Target, the universal stress protein of Accumulibacter sp.: MNPHWLLPVDGSLAALRAVDHALGEVLGATTAPAISLVNVQRPLPSDITRFVSGTVVHDYHHDTGETALADARARLEDAGVAYSEHVLVGEAAPTISNFARENGCTLIIMGSRGLGTVSGILLGSVTSRVVHLTDLPVVVVK

Starting nanobody binder, numbered sequentially: QVQLVESGGGLVQVGGSLRLSCVVSGSISNIEAMGWYRQAPGKRREMVADIFIGDITIYAGSVKGRFTISRDNAKKTSYLQMNNVKPEDTGVYYCRLLSDSTYWGQGTQVTVSS

Computed backbone of the complex, before any changes:
């Protein structure tokens, strides 16, 4: 089984800390994993897509997704770590889970930032749902 | 050639208001969407607001209820009305246009002072 890590990012600092954690693990690994860097864009509502061209819809999602990936991309490039990047469109948690399964990912590493009432740490809704939906190990980085 | 020119940036007090304008010049066949993005120092550029054909709007959660995007098709202009501004609204605001391609302006600085 060849290691293949999935790094979902939304452009948040929590997602970037997860990327930094993964980079630290890559440097310590005997076998360098394949890395997929993904951003999931929510689909534009149908009352917009009914009136704009498919090119505009594609360009909107691509541009917004590339913006969300930019800081994570820079981190992997600066570290000299090989990766593939993907802008996907859909509901975040099922899209992440399906991508991981369909592409043979072996691990998901994602950020979560949550404030509990007193001392607990809450998972974000996407992260919590990914953990529920996937059979893969999930590393949650605070 | 298509150019987007932002104006209206500057200093504004916390809780104050500011109106940004973006004028499109040059030959453009079909404007399907216009939008505003912003970038604070050391942070990624983020979406603020988009307005599409049919005047359907999308806002970032952090500005919803405080900012209003609008457009004037005759003047090829979009506007961003910024009300009740907060320190976190400080940044360079970029106009973006979607048509046959994506076009960006050079940006206008907004600084929210205490």
């Amino acid at each position: 089984m060849n290691p293949h890590w999935l790094l979902p990012v939304d452009g948040s600092l929590a997602a970037l800390r997860a990327v930094d954690h993964a980079l630290g693990e890559v440097l310590g690994a005997t076998t360098a994993p394949a890395i997929s860097l993904v951003n999931v864009q929510r689909p534009l509502p149908s009352d917009i897509t009914r009136f704009v061209s498919g090119t505009v819809v594609h360009d909107y999602h691509h541009d917004t997704g590339e913006t969300a990936l930019a800081d994570a991309r820079a981190r992997l490039e600066d570290a000299g770590v090989a990766y593939s990047e993907h802008v996907l469109v859909g509901e975040a948690a099922p899209t992440i889970s399906n991508f991981a399964r369909e592409n043979g990912c072996t691990l998901i590493i994602m950020g979560s930032r949550g404030l509990g009432t007193v001392s607990g740490i809450l998972l974000g809704s996407v992260t919590s749902r990914v953990v529920h939906l996937t059979d893969l190990p999930v590393v949650v980085v605070k | 050639q298509v150019q987007l020119v932002e104006s209206g940036g500057g200093l504004v007090q916390v809780g104050g208001s500011l109106r940004l304008s973006c004028v499109v010049s040059g030959s453009i066949s079909n404007i399907e969407a216009m939008g505003w993005y912003r970038q604070a120092p050391g942070k990624r550029r983020e979406m603020v607001a988009d307005i599409f054909i049919g005047d359907i709007t999308i806002y970032a959660g952090s500005v919803k209820g405080r900012f209003t995007i609008s457009r004037d098709n005759a003047k090829k202009t979009s506007y961003l009305q910024m009300n009740n501004v907060k320190p976190e609204d400080t940044g360079v605001y970029y106009c973006r246009l979607l048509s046959d391609s994506t076009y960006w302006g050079q940006g206008t600085q907004v600084t929210v002072s205490s």

All structures here were computed, and each mutation's effect was inferred from those predictions rather than measured.

## Step 1: F52N+R96A

The binder's Phe52 (CDR2) packed against target Leu44, Ile48 and Tyr60, while its Arg96 (CDR3) touched Tyr60 and formed a salt bridge with Asp63. Introducing F52N+R96A sharply lowered predicted affinity relative to the starting design, which remained the current lead. No reliable pose emerged. Lost hydrophobic bulk, lost charge or both could have been responsible.

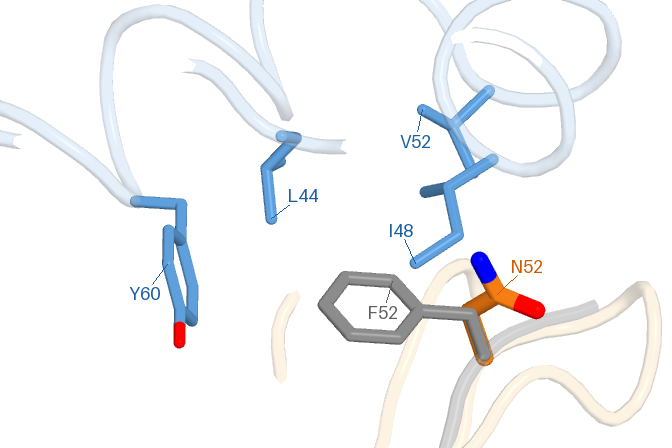
F52N on the earlier pose, with the old side chain gray, the new one orange and target Leu44, Ile48, Val52 and Tyr60 blue. Only one of the repeated predictions is pictured each time, with dashes for its possible hydrogen bonds; the description keeps to bonds found in a majority of the models.

## Step 2: D50V+F52V

The binder's Asp50 (CDR2) hydrogen-bonded to target Tyr60, which Phe52 also touched. The predicted effect of D50V+F52V was strongly detrimental, and the binder could not be placed confidently. Valine offers neither aspartate's hydrogen bond nor phenylalanine's reach, and either loss may have mattered.

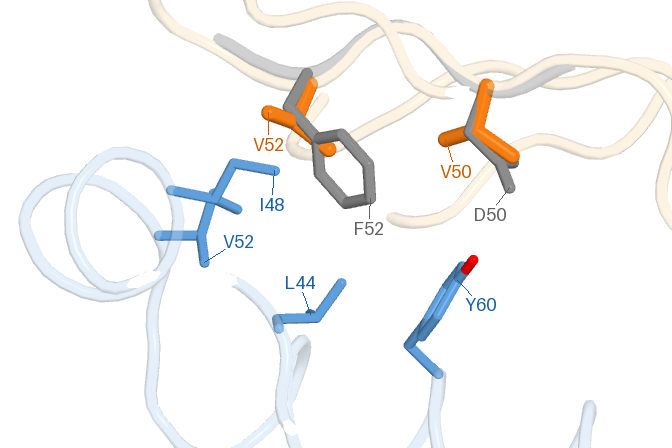
D50V+F52V on the earlier pose, with target Leu44, Ile48, Val52 and Tyr60.

## Step 3: I56S

The binder's Ile56 (CDR2) lay against target Asp47 and Ile48. Once I56S was introduced, the modelled interaction strengthened, and this variant became the current lead. Ser56 kept the contact with Ile48. A small polar side chain probably suited the neighboring charge of Asp47 better than a hydrocarbon did.

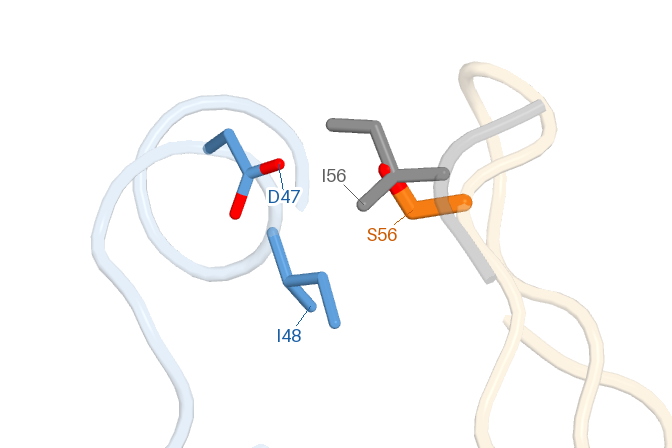
I56S with target Asp47 and Ile48.

## Step 4: E32M

The binder's Glu32 (CDR1) touched target Val52, Ser53 and Val56, hydrogen-bonding to both the backbone and side chain of Ser53. The short version for E32M: much worse predicted binding than the current lead. No dependable pose was found, plausibly because methionine could not replace the carboxylate's hydrogen bonds.

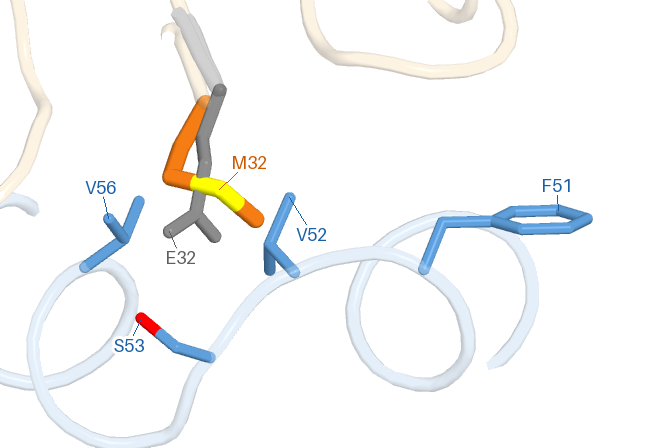
E32M on the earlier pose, with target Phe51, Val52, Ser53 and Val56.

## Step 5: L98V

The binder's Leu98 (CDR3) rested on Val56 and Tyr60 in a target helix. Given L98V, expected binding was greatly diminished, and the placement became uncertain. Valine, shorter and branched nearer the backbone, probably fitted that surface poorly.

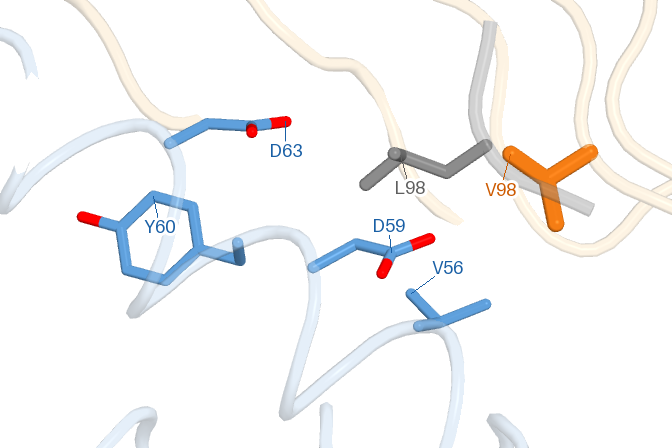
L98V with target Val56, Asp59, Tyr60 and Asp63.

## Step 6: F52L

This mutation changed only the binder's Phe52, which contacted target Leu44, Ile48 and Tyr60. Introducing F52L left predicted affinity about the same, so the current lead stayed. Leu52 reached the same three residues, although in a different pose. This suggested that a sizeable hydrophobic group could serve without being aromatic.

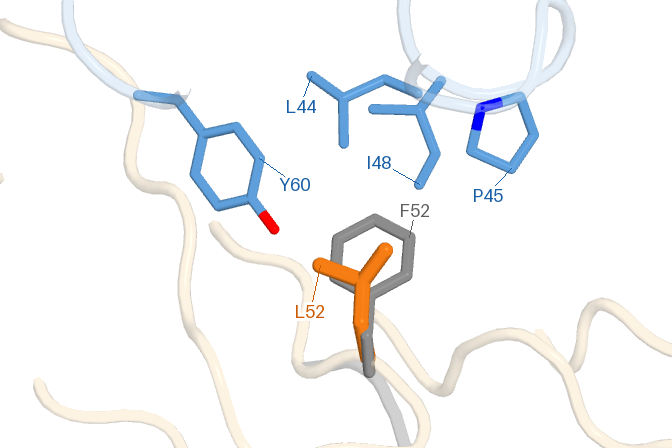
F52L with target Leu44, Pro45, Ile48 and Tyr60, the old binder overlaid on the new pose.

## Step 7: S99W

The binder's Ser99 (CDR3) only grazed target Val56. The computed effect of S99W was neutral, and it was not kept. In a changed pose, Trp99 packed against target Arg42 and Pro45 and hydrogen-bonded to the backbone of Pro43. The rearrangement may have offset whatever these contacts added.

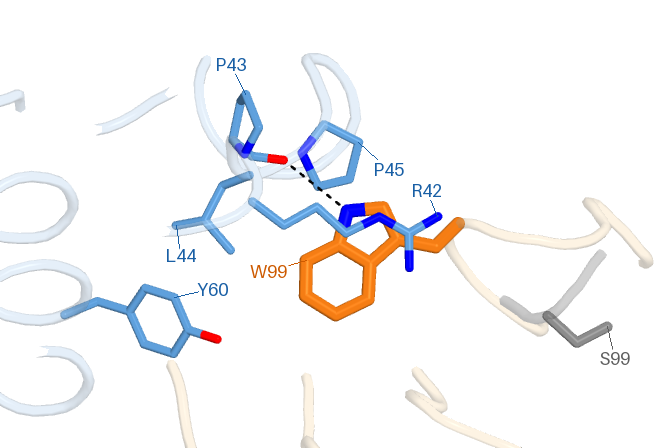
S99W with target Arg42, Pro43, Leu44, Pro45 and Tyr60, the old binder overlaid on the new pose.

## Step 8: I58K

The binder's Ile58 (CDR2) leaned on target Ile48. Once I58K was introduced, the predicted interaction weakened severely, leaving no credible pose. Lysine likely put a charge, which is costly to bury, where two hydrophobic side chains had met.

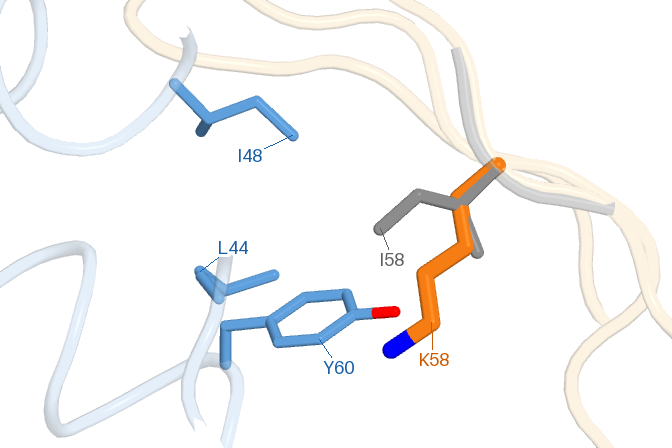
I58K on the earlier pose, with target Leu44, Ile48 and Tyr60.

## Step 9: I53T

The binder's Ile53 (CDR2) touched target Phe51. The short version for I53T: likely no change in predicted binding, so the current lead stood. Thr53 still met Phe51, perhaps because threonine retains isoleucine's branching and a methyl group for packing.

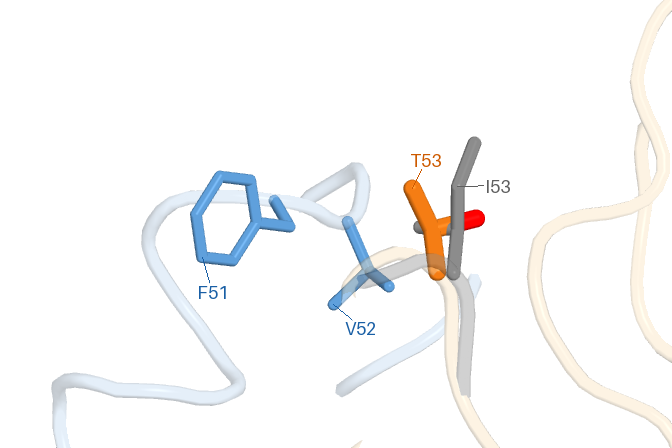
I53T with target Phe51 and Val52.

## Step 10: L98I

This mutation replaced the binder's Leu98, the partner of target Val56 and Tyr60, with its isomer. Given L98I, expected binding fell far below the current lead's, without a trustworthy pose. Isoleucine matches leucine in size but branches early like valine, so shape appeared to be decisive.

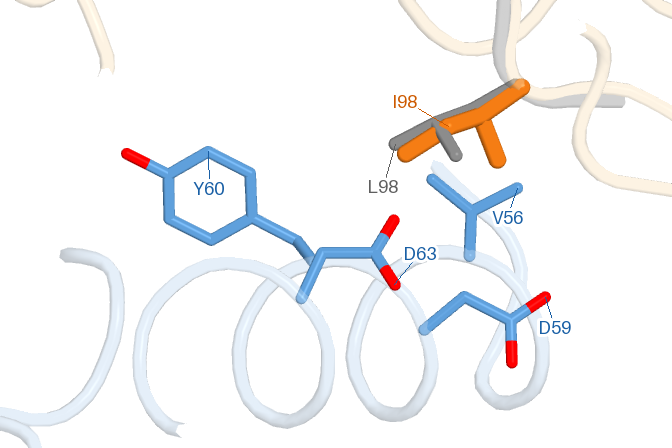
L98I on the earlier pose, with target Val56, Asp59, Tyr60 and Asp63.

## Step 11: A33V+T102K

The binder's Ala33 (CDR1) had no consistent target contact, and its Thr102 (CDR3) merely brushed target Asp59 and Asp63. Introducing A33V+T102K raised predicted affinity, and both mutations joined I56S in the current lead. Val33 reached target Tyr60, Lys102 formed a salt bridge with Asp63, and the binder's Phe52 and Ile53 gained contact with target Val52. Extra packing and charge pairing were both plausible contributors, but neither was tested alone.

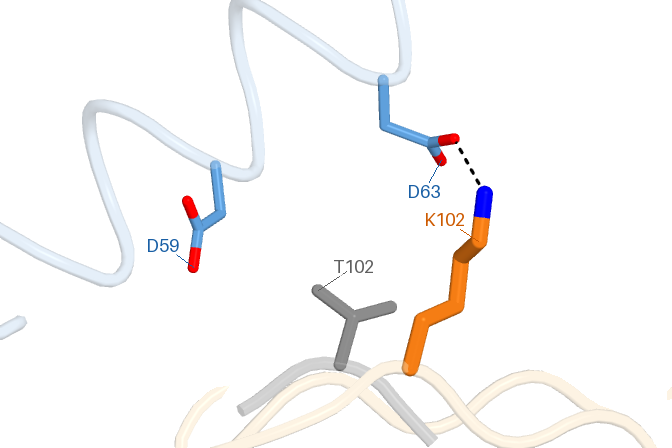
T102K with target Asp59 and Asp63.

## Step 12: F52M+L98W

The binder's Phe52 now touched target Leu44, Ile48, Val52 and Tyr60, and its Leu98 touched Val56 and Tyr60. The modelled effect of F52M+L98W was highly detrimental. Met52 lost Leu44 and Tyr60, and the binder's Ile53 lost Val52. Trp98 kept leucine's partners and added a hydrogen bond to target Asp63, while the binder's Glu32 gained packing on target Ser53. These gains apparently could not offset poorer hydrophobic fit, which either mutation might have caused.

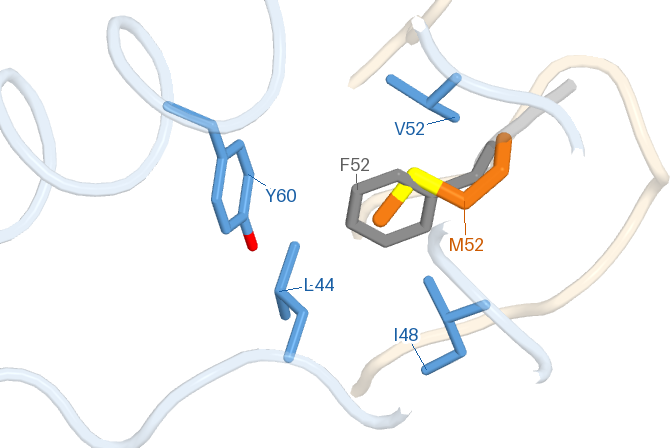
F52M with target Leu44, Ile48, Val52 and Tyr60.

## Step 13: D50M+I53V

The binder's Asp50 hydrogen-bonded to target Tyr60, and its Ile53 covered target Phe51 and Val52. Once D50M+I53V was introduced, the computed interaction weakened greatly. Met50 touched Tyr60 without the hydrogen bond, and Val53 kept only Phe51. The binder's Val33 also lost Tyr60, and its Lys102 traded the Asp63 salt bridge for packing on target Asp59. The earlier tolerance of Thr53 cast suspicion on D50M, without isolating it.

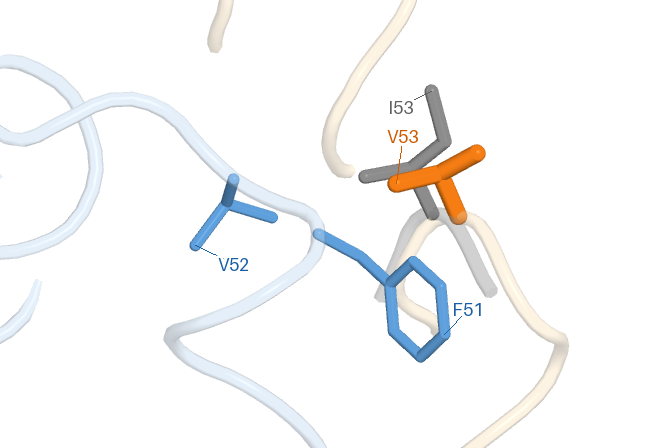
I53V with target Phe51 and Val52.

## Step 14: V33I+I53F

The binder's Val33 contacted target Tyr60, and its Ile53 contacted target Phe51 and Val52. The short version for V33I+I53F: worse predicted binding than the current lead. Ile33 spread across target Val52, Val56 and Tyr60, but Phe53 held only Phe51, and the binder's Ile58 lost target Ile48. The added bulk at either position may have nudged CDR2 away.

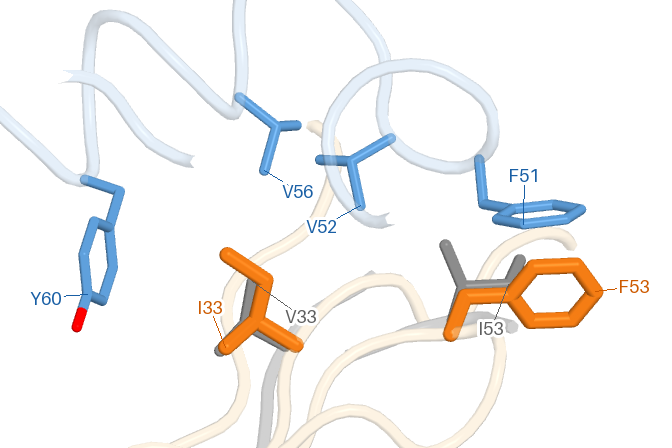
V33I+I53F with target Phe51, Val52, Val56 and Tyr60.

## Step 15: S101G

The binder's Ser101 (CDR3) made no lasting contact with the target. Given S101G, expected binding was essentially unaltered, and the mutation was not carried forward. Gly101 made no steady contact either, which probably explained the indifference.

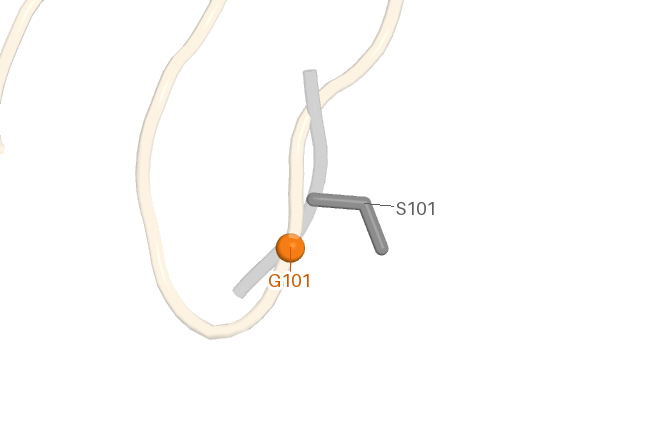
S101G, with no target residue close enough to draw.

## Step 16: D50F+S56I

The binder's Asp50 hydrogen-bonded to target Tyr60, while its Ser56 touched target Ile48 and by now hydrogen-bonded to Asp47. Introducing D50F+S56I drastically lowered predicted affinity, and no convincing pose remained. Neither new side chain could supply those bonds. Since the starting design had accommodated Ile56, D50F was the likelier main cause, though it was not tested alone.

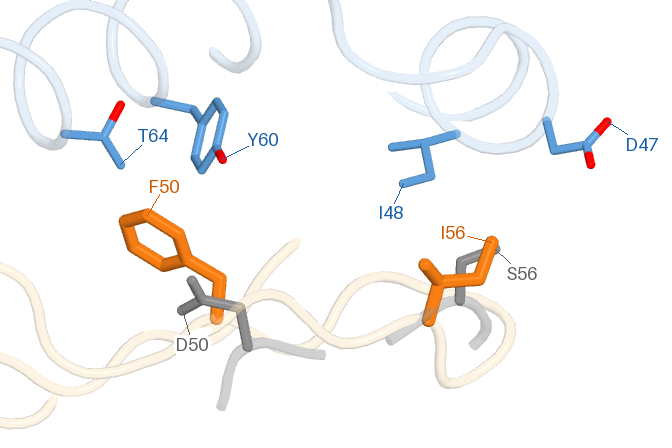
D50F+S56I with target Asp47, Ile48, Tyr60 and Thr64.

## What the target wanted

The best design carried A33V+I56S+T102K. It was predicted to bind far better than the starting design, with moderate confidence in its interface.

Final sequence: QVQLVESGGGLVQVGGSLRLSCVVSGSISNIEVMGWYRQAPGKRREMVADIFIGDSTIYAGSVKGRFTISRDNAKKTSYLQMNNVKPEDTGVYYCRLLSDSKYWGQGTQVTVSS

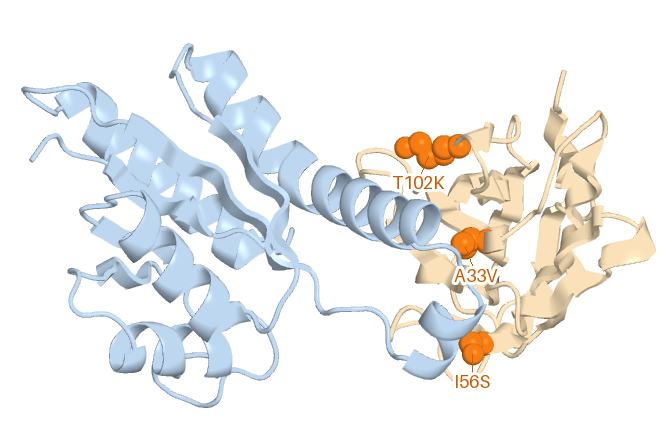
The final complex, with the target pale blue, the binder pale orange and side chains that differ from the start as orange spheres.

The predictions favored close hydrophobic packing around target Ile48, Val56 and Tyr60. In the binder, that meant phenylalanine or leucine at 52, isoleucine at 58 and specifically leucine at 98. Valine at 33 added contact with Tyr60, while position 53 accepted isoleucine or threonine against target Phe51.

They also favored polar partners around this patch: binder Glu32 for target Ser53, Asp50 for Tyr60, Ser56 for Asp47, and Arg96 and Lys102 for Asp63. Evidence for positions 33, 50, 96 and 102 came only from paired mutations. The framework's Arg44 formed a salt bridge with target Asp71 in the final model but was never varied.

The predictions argued against replacing the binder's hydrogen-bonding residues at 32, 50 and 56 with hydrophobic ones, placing lysine at 58, using an early-branching side chain at 98, or enlarging 33 and 53 together.